A phenylalanine on one helix of the target, rubrerythrin, sat at the heart of the site, with framework and loop residues of a nanobody (VHH) binder gathered around it. Every structure and binding outcome here was computed, and none was measured.

Target sequence: MIKKYSKLMIEEITSADNYINMACKMKSTDEETAENFFEMAKQELHHKDILDHALKNIIDECEDENKAEAMNVIYDFMKDIIADMEAPVLAKMKTFN

Starting binder: EVQLVESGGGLVQTGDSLRLSCAASGSTSNILVMAWFRQAPGKQRELVARVDSSGSAVYADFAKVRFTISRDTAKQTVYLQMSSLRPEDTAVYYCAVVARNDLYWGQGTQVTVSS

Here is the predicted structure of the unmutated complex.
């Protein structure tokens, strides 16, 4: 479960990055298309947040303390990586506005 | 489809140094992060250090002073230089790789530090 959710979150961030790059490139030549890509990037980051929330709930609801602790070790590692991937996307989105 | 091969573990004395190596092969163009974890008997696996494709590294608090992670991008190999080893460092050390398609683990290499 953690691997599947983490993979999906990485895919959402990758998609968001592609969309914000397109938004920034189009801003000066086709503002309407640029705004649409910007909105698409926001939606992908929202999808990532939904996945993160769902994964936290799975871990919090686990009754086996040893299993829950093992899941948290991997979750924390993956969350740090995901945060590092997300940071430049967020920076580009701030620059766009 | 990343394969990981660890080496460099062994039995050493308190105060010694060791260098662990982990070579990645297969679909290595998708590698985002290379990392070392360790697991002592009866304990949970814990992060030692990670390094991303830009060479930026993050360390666990216990590792910040005594351990150095580094990456040879041409060989897709990650290293862990461990110095001033202590009995508390005794563990199986695991290489981990985060790729866009999955998280991969090596089989682990035993490090034993005697007093």
């Amino acid at each position: 479960m953690i691997k599947k959710y983490s993979k999906l979150m990485i895919e959402e961030i990758t998609s968001a990055d592609n969309y914000i790059n397109m938004a920034c490139k189009m801003k000066s030549t086709d503002e309407e298309t640029a705004e649409n890509f910007f909105e698409m990037a926001k939606q992908e980051l929202h999808h990532k947040d939904i996945l993160d929330h769902a994964l936290k709930n799975i871990i919090d609801e686990c009754e086996d303390e040893n299993k829950a602790e093992a899941m948290n070790v991997i979750y924390d590692f993956m969350k740090d990586i995901i945060a590092d991937m997300e940071a430049p996307v967020l920076a580009k989105m701030k620059t766009f506005n | 489809e990343v394969q990981l091969v660890e080496s460099g573990g062994g039995l050493v004395q308190t105060g010694d140094s060791l260098r662990l190596s982990c070579a990645a092969s297969g679909s290595t163009s998708n590698i985002l992060v290379m990392a070392w974890f360790r697991q002592a008997p009866g304990k949970q696996r814990e992060l030692v250090a990670r390094v991303d494709s830009s060479g930026s590294a993050v360390y666990a608090d216990f590792a910040k002073v005594r351990f150095t992670i580094s990456r040879d991008t041409a060989k897709q190999t990650v290293y862990l230089q461990m110095s001033s080893l202590r009995p508390e460092d005794t563990a199986v050390y695991y290489c981990a790789v985060v790729a866009r398609n999955d998280l991969y683990w090596g089989q682990g290499t035993q490090v034993t530090v005697s007093s």

Residues were numbered sequentially along each chain, without an antibody scheme. That phenylalanine, Phe77, lay against binder Ala35, Phe37, Leu47, Arg50 and Val98, and target Ile74, Met78, Ile81 and Met85 extended the nonpolar patch. The binder's CDR3 loop also reached a more polar stretch, where Arg100 hydrogen-bonded to target Thr14 and Asp102 paired with target Lys3. Each trial was built on and compared with the baseline, the best design so far.

Trial 1 made Val33Asp in CDR1, and its predicted effect on binding was severely detrimental. Val33 had rested against target Ile81, and with aspartate there the binder could not be placed reliably. Pressing a carboxylate against a hydrocarbon side chain probably cost water contacts that nothing repaid. The baseline stayed.

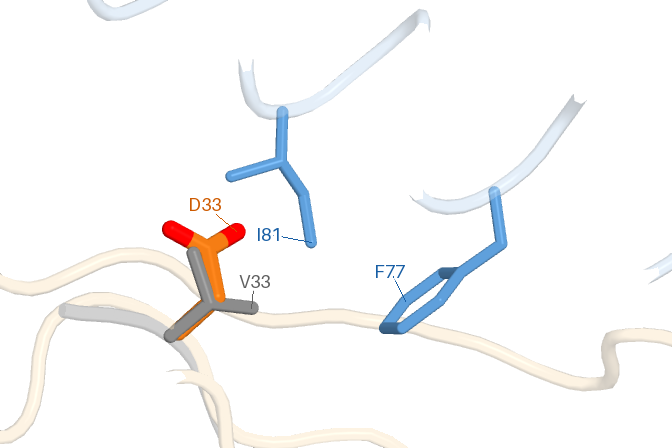
Val33Asp beside target Phe77 and Ile81, with the old side chain gray, the new one orange and target residues blue. In every panel, a dashed line is a polar contact in that particular model; the text goes by what most predictions agree on, which may be fewer bonds.

In trial 2, given Leu32Tyr, Ala99Thr and Asn101Lys, the binder was predicted to bind better. Tyr32 kept leucine's contact with target Met85 but lost Ile10, while Thr99 and Lys101 only grazed the target. Nearby, binder Arg100 switched to bonding Thr14 through its backbone and gained a salt bridge to target Asp17, and Asp102 settled against target Lys7. The loop may have been seated better, though no single mutation could take the credit. All three entered the baseline.

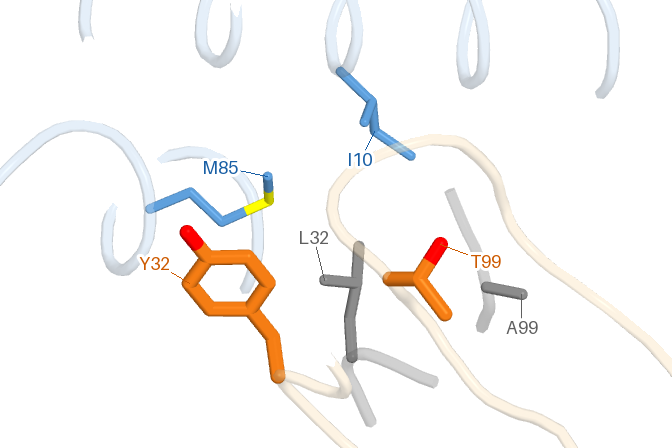
Leu32Tyr and Ala99Thr with target Ile10 and Met85.

For Arg100Tyr, Lys101Leu and Asp102Ile in trial 3, the model expected binding to fall sharply. Arg100 had engaged target Thr14, Asp17 and Asn18, and Asp102 had formed a salt bridge with target Lys7, whereas Lys101 had hardly made contact. No dependable complex emerged. Stripping all three charges plausibly left the loop ill suited to this polar stretch, and the set was dropped.

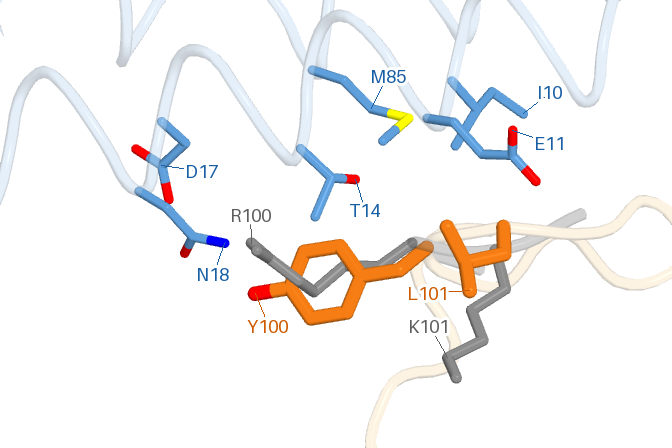
Arg100Tyr and Lys101Leu near target Glu11, Thr14, Asp17 and Asn18.

In trial 4, Ala35Glu and Asp102Arg strongly disfavored predicted binding, and neither was kept. Ala35 had fitted against target Phe77 and Asp102 against target Lys7, but the variant's position was uncertain. Glutamate may have crowded the ring with a charge, arginine may have repelled the lysine, or both.

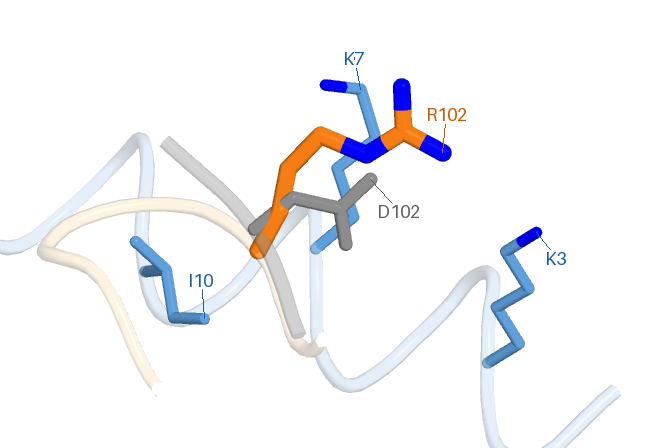
Asp102Arg near target Lys3, Lys7 and Ile10, with the variant laid onto the earlier design's pose.

Summed up briefly, the prediction for Thr99Glu and Leu103Arg in trial 5 was much worse. Thr99 had brushed target Ile10 and Met85, and Leu103 had leaned on target Met78. Both mutations brought charge toward nonpolar surface, a likely reason that the model found no convincing arrangement. The baseline held.

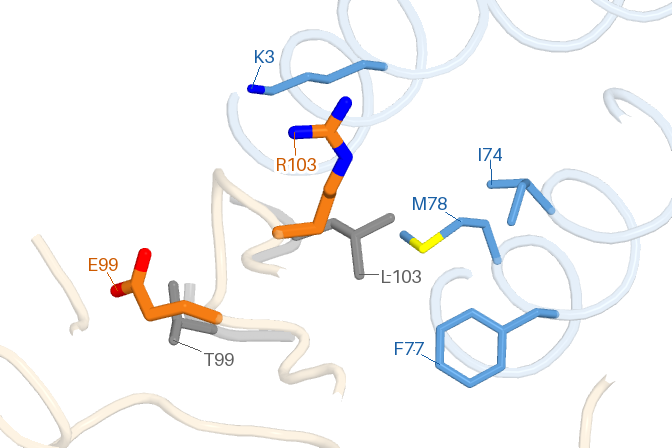
Leu103Arg and Thr99Glu with target Lys3, Ile74, Phe77 and Met78, the variant superimposed on the earlier design's pose.

Trial 6 combined Arg50Gln, Val98Ser and Leu103Thr, and their computed effect on binding was detrimental. The binder took up a different pose. Its residue 50 moved from target Phe77 to Ile74, and residue 98 kept Phe77 but lost Met78 and Ile81. Residue 103 left Met78 for target Asp76 and Phe77, with a hydrogen bond to Asp80. The smaller, polar CDR3 side chains may have failed to anchor the original arrangement. None was retained.

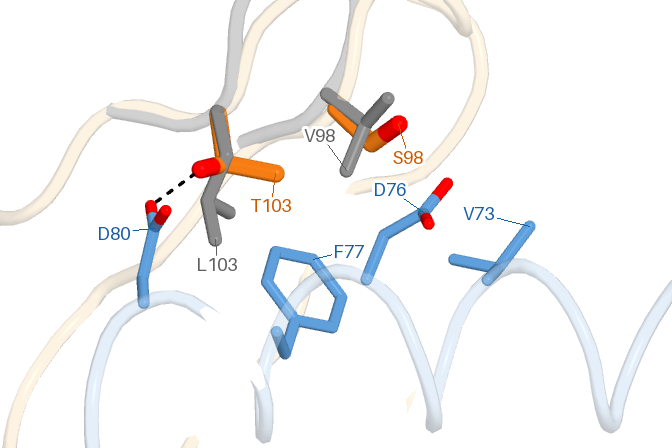
Leu103Thr and Val98Ser with target Val73, Asp76, Phe77 and Asp80, the old binder laid onto the new pose.

Given Asp102Thr alone in trial 7, the binder was expected to bind about as well as before. Threonine still lay against target Lys7 but could not form the salt bridge, and binder Arg100 lost its contacts with target Thr14 and Asp17. The contacts did not explain why these losses cost so little. With no gain, the baseline kept Asp102.

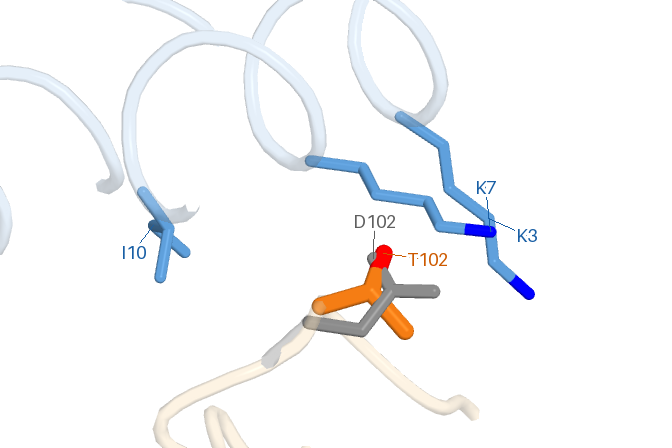
Asp102Thr beside target Lys3, Lys7 and Ile10.

For Arg50Phe in CDR2, trial 8, the model expected binding to drop steeply. Arg50 had lain against target Phe77, yet offering that ring an aromatic partner produced no trustworthy complex. A flexible chain with a charged tip probably suited this spot better than a rigid ring, since target Asp84 was close enough to have paired with Arg50 in the starting design. Arginine stayed.

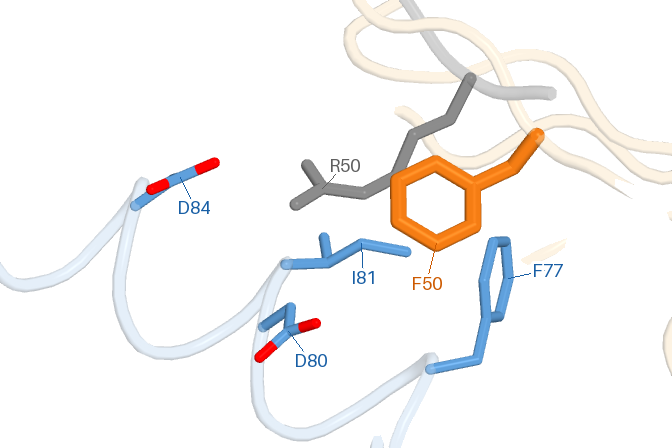
Arg50Phe among target Phe77, Asp80, Ile81 and Asp84.

In trial 9, Val98Thr and Leu103Ala within CDR3 heavily disfavored modelled binding. Val98 had touched target Phe77, Met78 and Ile81, with Leu103 also covering Met78, and the variant could not be positioned with confidence. Threonine swaps one of valine's methyls for a hydroxyl, and alanine removes most of leucine's bulk, so either could have spoiled the hydrophobic packing. Both were discarded.

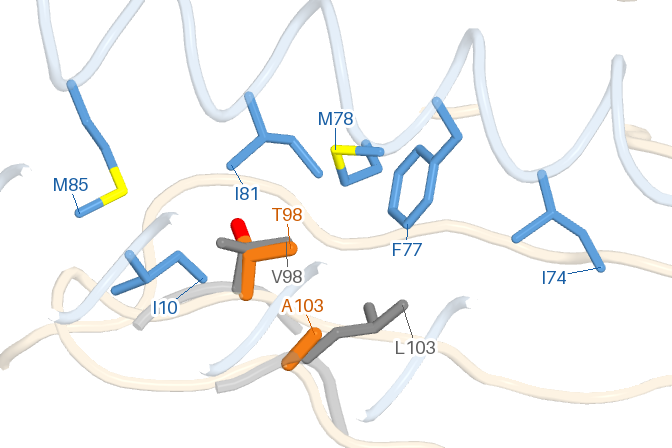
Val98Thr and Leu103Ala facing target Phe77, Met78 and Ile81.

In a word, the prediction for Lys101Tyr with Asp102Thr in trial 10 was worse. Tyr101 skimmed target Lys7 and Ile10 and lost lysine's faint contact with Glu11, while Thr102 again met Lys7 without a salt bridge. Since Asp102Thr alone had been neutral, the tyrosine was the likely burden, perhaps because its ring found little to lie against. The baseline was unchanged.

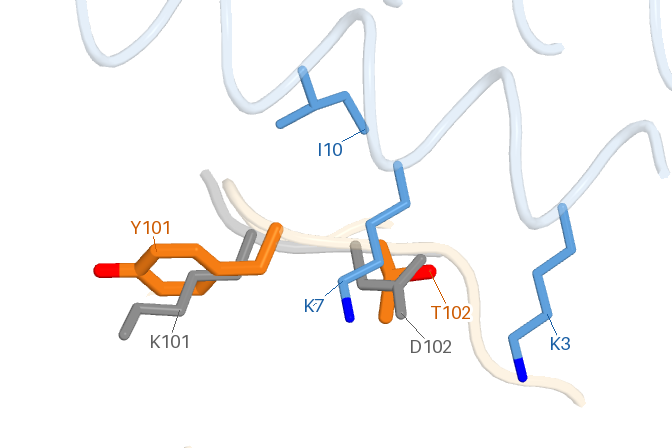
Asp102Thr and Lys101Tyr near target Lys3, Lys7 and Ile10.

Trial 11 made Asp102Leu, whose predicted effect on binding was strongly detrimental. Leucine stayed against target Lys7 without the salt bridge, and binder Arg100 no longer rested on target Thr14. Loss of charge could not be the whole reason, because threonine had been tolerated. Leucine's greater bulk or lack of a polar group seemed more likely, and it was rejected.

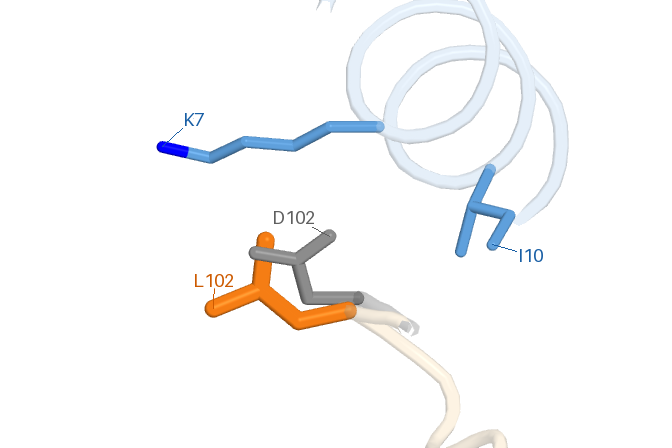
Asp102Leu beside target Lys7 and Ile10.

Given Lys101Phe and Asp102Tyr in trial 12, the binder was predicted to bind far worse. Aromatic rings replaced a loosely engaged lysine and the aspartate paired with target Lys7, and no reliable binding mode remained. This fitted the earlier hints that large, uncharged side chains suited neither position, although their shares could not be separated. Neither was carried forward.

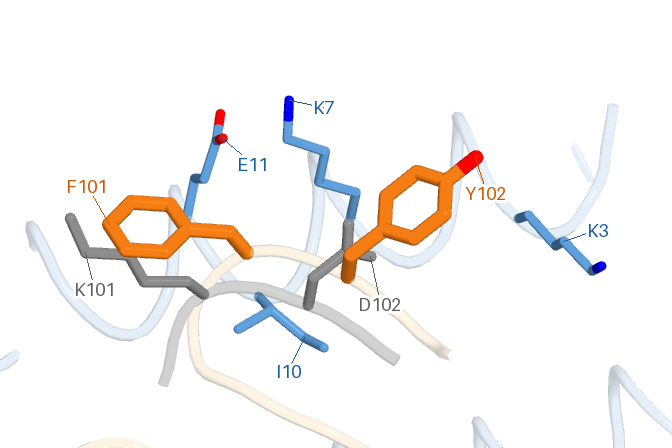
Asp102Tyr and Lys101Phe with target Lys3, Lys7, Ile10 and Glu11.

For Arg100Leu and Leu103Tyr in trial 13, the model expected binding to fall. Leu100 kept the backbone hydrogen bond to target Thr14 but gave up arginine's packing there and its links to Asp17 and Asn18. Tyr103 retained target Met78, reached Lys3 and Ser6, and bonded to Lys3 through its backbone, while binder Arg50 gained target Ile81. The added contacts apparently did not offset the lost ones or the cost of fitting a larger ring. The baseline stood.

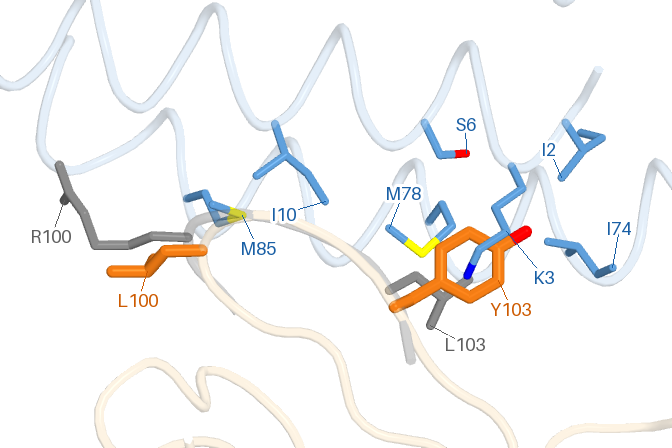
Leu103Tyr and Arg100Leu with target Lys3, Ser6, Met78 and Met85.

In trial 14, Arg100Trp and Asp102Thr within CDR3 favored predicted binding. Trp100 abandoned target Thr14, Asp17 and Asn18 to lie against Met85. Thr102 touched target Lys3 and Lys7 and hydrogen-bonded to the Lys3 backbone. Only the tryptophan distinguished this variant from the neutral trial 7, which suggested that, alongside Thr102, a broad ring against methionine was worth more than arginine. Both mutations joined the baseline.

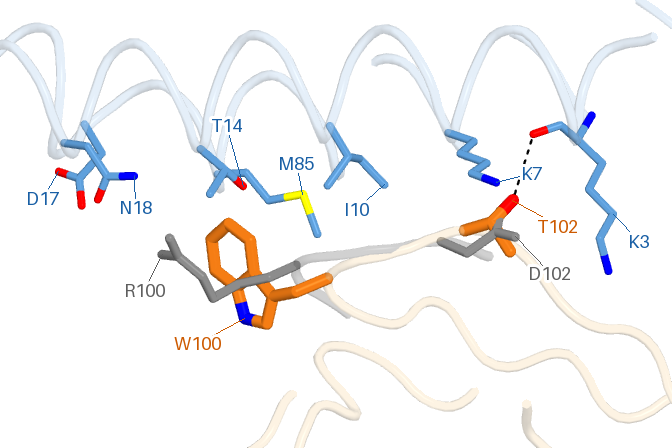
Arg100Trp and Asp102Thr with target Lys3, Lys7, Thr14, Asp17 and Met85.

The one-word prediction for Lys101Glu in trial 15 was better. Lys101 had only brushed target Lys7 and Ile10, whereas glutamate formed a salt bridge with Lys7. Reversing the charge probably turned a repulsion into an attraction, restoring the acidic partner that Lys7 had lost with Asp102Thr. This variant became the baseline.

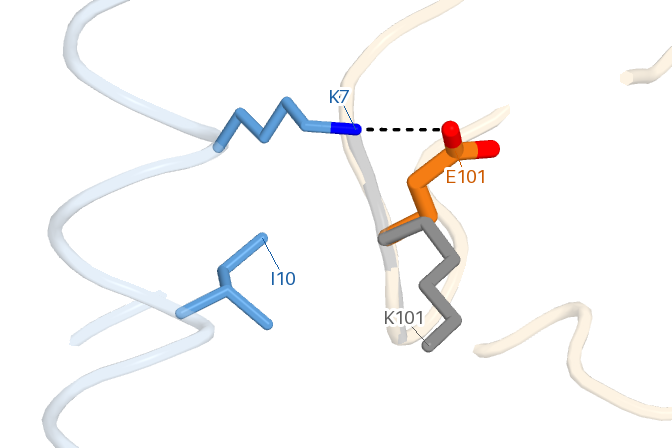
Lys101Glu beside target Lys7 and Ile10.

Trial 16 made Val98Met, and its modelled effect on binding was detrimental. Methionine kept target Met78 and Ile81 but lost Phe77, and binder Leu103 came away from Met78. Being hydrophobic was apparently not enough here, as the longer chain seemed to disturb a fit that compact valine allowed. Valine was retained.

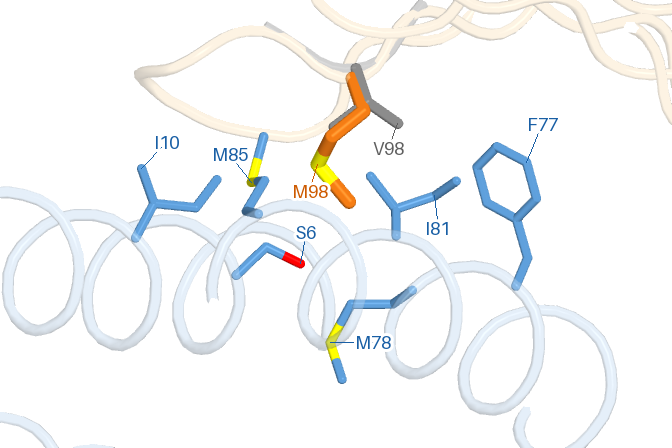
Val98Met among target Phe77, Met78, Ile81 and Met85.

Given Arg50Val, Glu101Val and Leu103Phe in trial 17, the binder was expected to bind much worse. The valines removed the charges that had paired with target Asp84 and Lys7, and shortened a side chain that had reached Phe77. Phenylalanine replaced a leucine that had covered target Met78 and made a backbone hydrogen bond to Lys3. The model gave no credible placement, so the damage could not be apportioned, and the set was dropped.

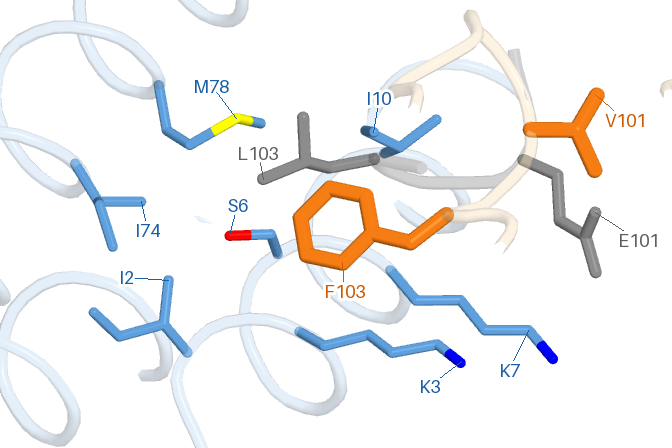
Leu103Phe and Glu101Val near target Lys3, Lys7, Ile74 and Met78.

For Trp100Ser in trial 18, the model expected binding to fall a long way. Serine lost target Met85 and scarcely reached Ile10. The salt bridge from binder Arg50 to target Asp84 and the backbone bond from Leu103 to target Lys3 also disappeared, although binder Tyr104 gained contact with Lys3. The large ring therefore seemed to steady the interface beyond its own patch, and it stayed.

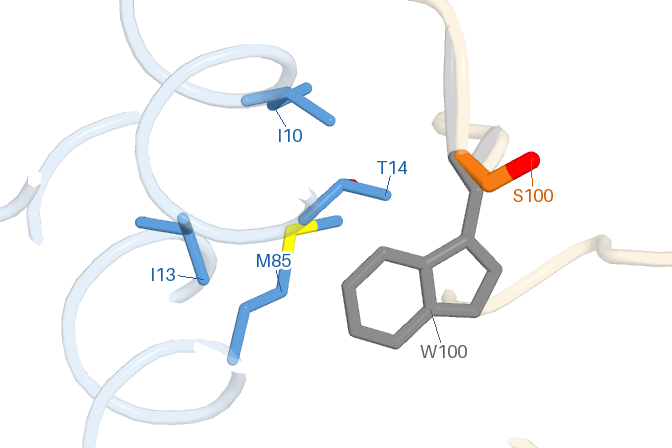
Trp100Ser with target Ile10, Ile13, Thr14 and Met85.

The best design overall came from trial 15 and carried Leu32Tyr, Ala99Thr, Arg100Trp, Asn101Glu (by way of lysine) and Asp102Thr. It was predicted to bind far better than the starting binder, with a confidently modelled interface.

Final binder: EVQLVESGGGLVQTGDSLRLSCAASGSTSNIYVMAWFRQAPGKQRELVARVDSSGSAVYADFAKVRFTISRDTAKQTVYLQMSSLRPEDTAVYYCAVVTWETLYWGQGTQVTVSS

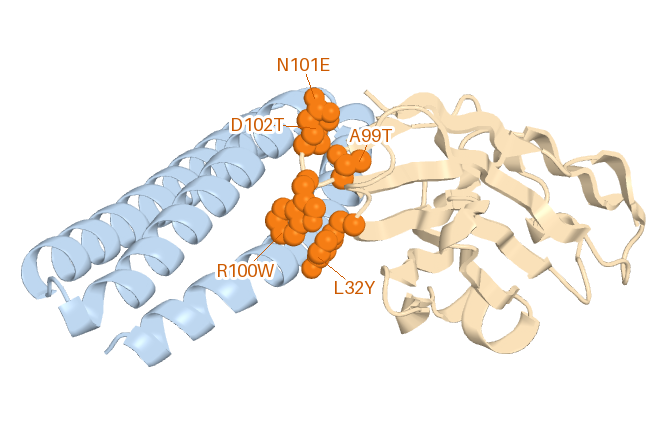
The whole final complex, with the target pale blue, the binder pale orange and side chains that differ from the start shown as orange spheres.

Taken together, the predictions favored a close-fitting nonpolar core, with binder Val33, Ala35, Val98 and Leu103 over target Phe77, Met78 and Ile81. Framework contacts, never varied, completed it: Phe37 and Leu47 on target Phe77, Trp105 on Ile74, and Gln44 by Asn66, Glu69 and Ala70. Around that core they favored tryptophan at binder position 100 against target Met85, where Tyr32 also lay, though the tyrosine was never tested alone. They also favored arginine at 50 between target Phe77 and Asp84, an acid at 101 facing target Lys7, and a small polar residue at 102 near target Lys3. They disfavored charge at 33, a longer chain at 98, phenylalanine at 50, serine at 100 and leucine at 102. On the less certain evidence of combined mutations, they also argued against other polar or charged substitutions in the core, replacing Leu103, and large uncharged side chains at 101.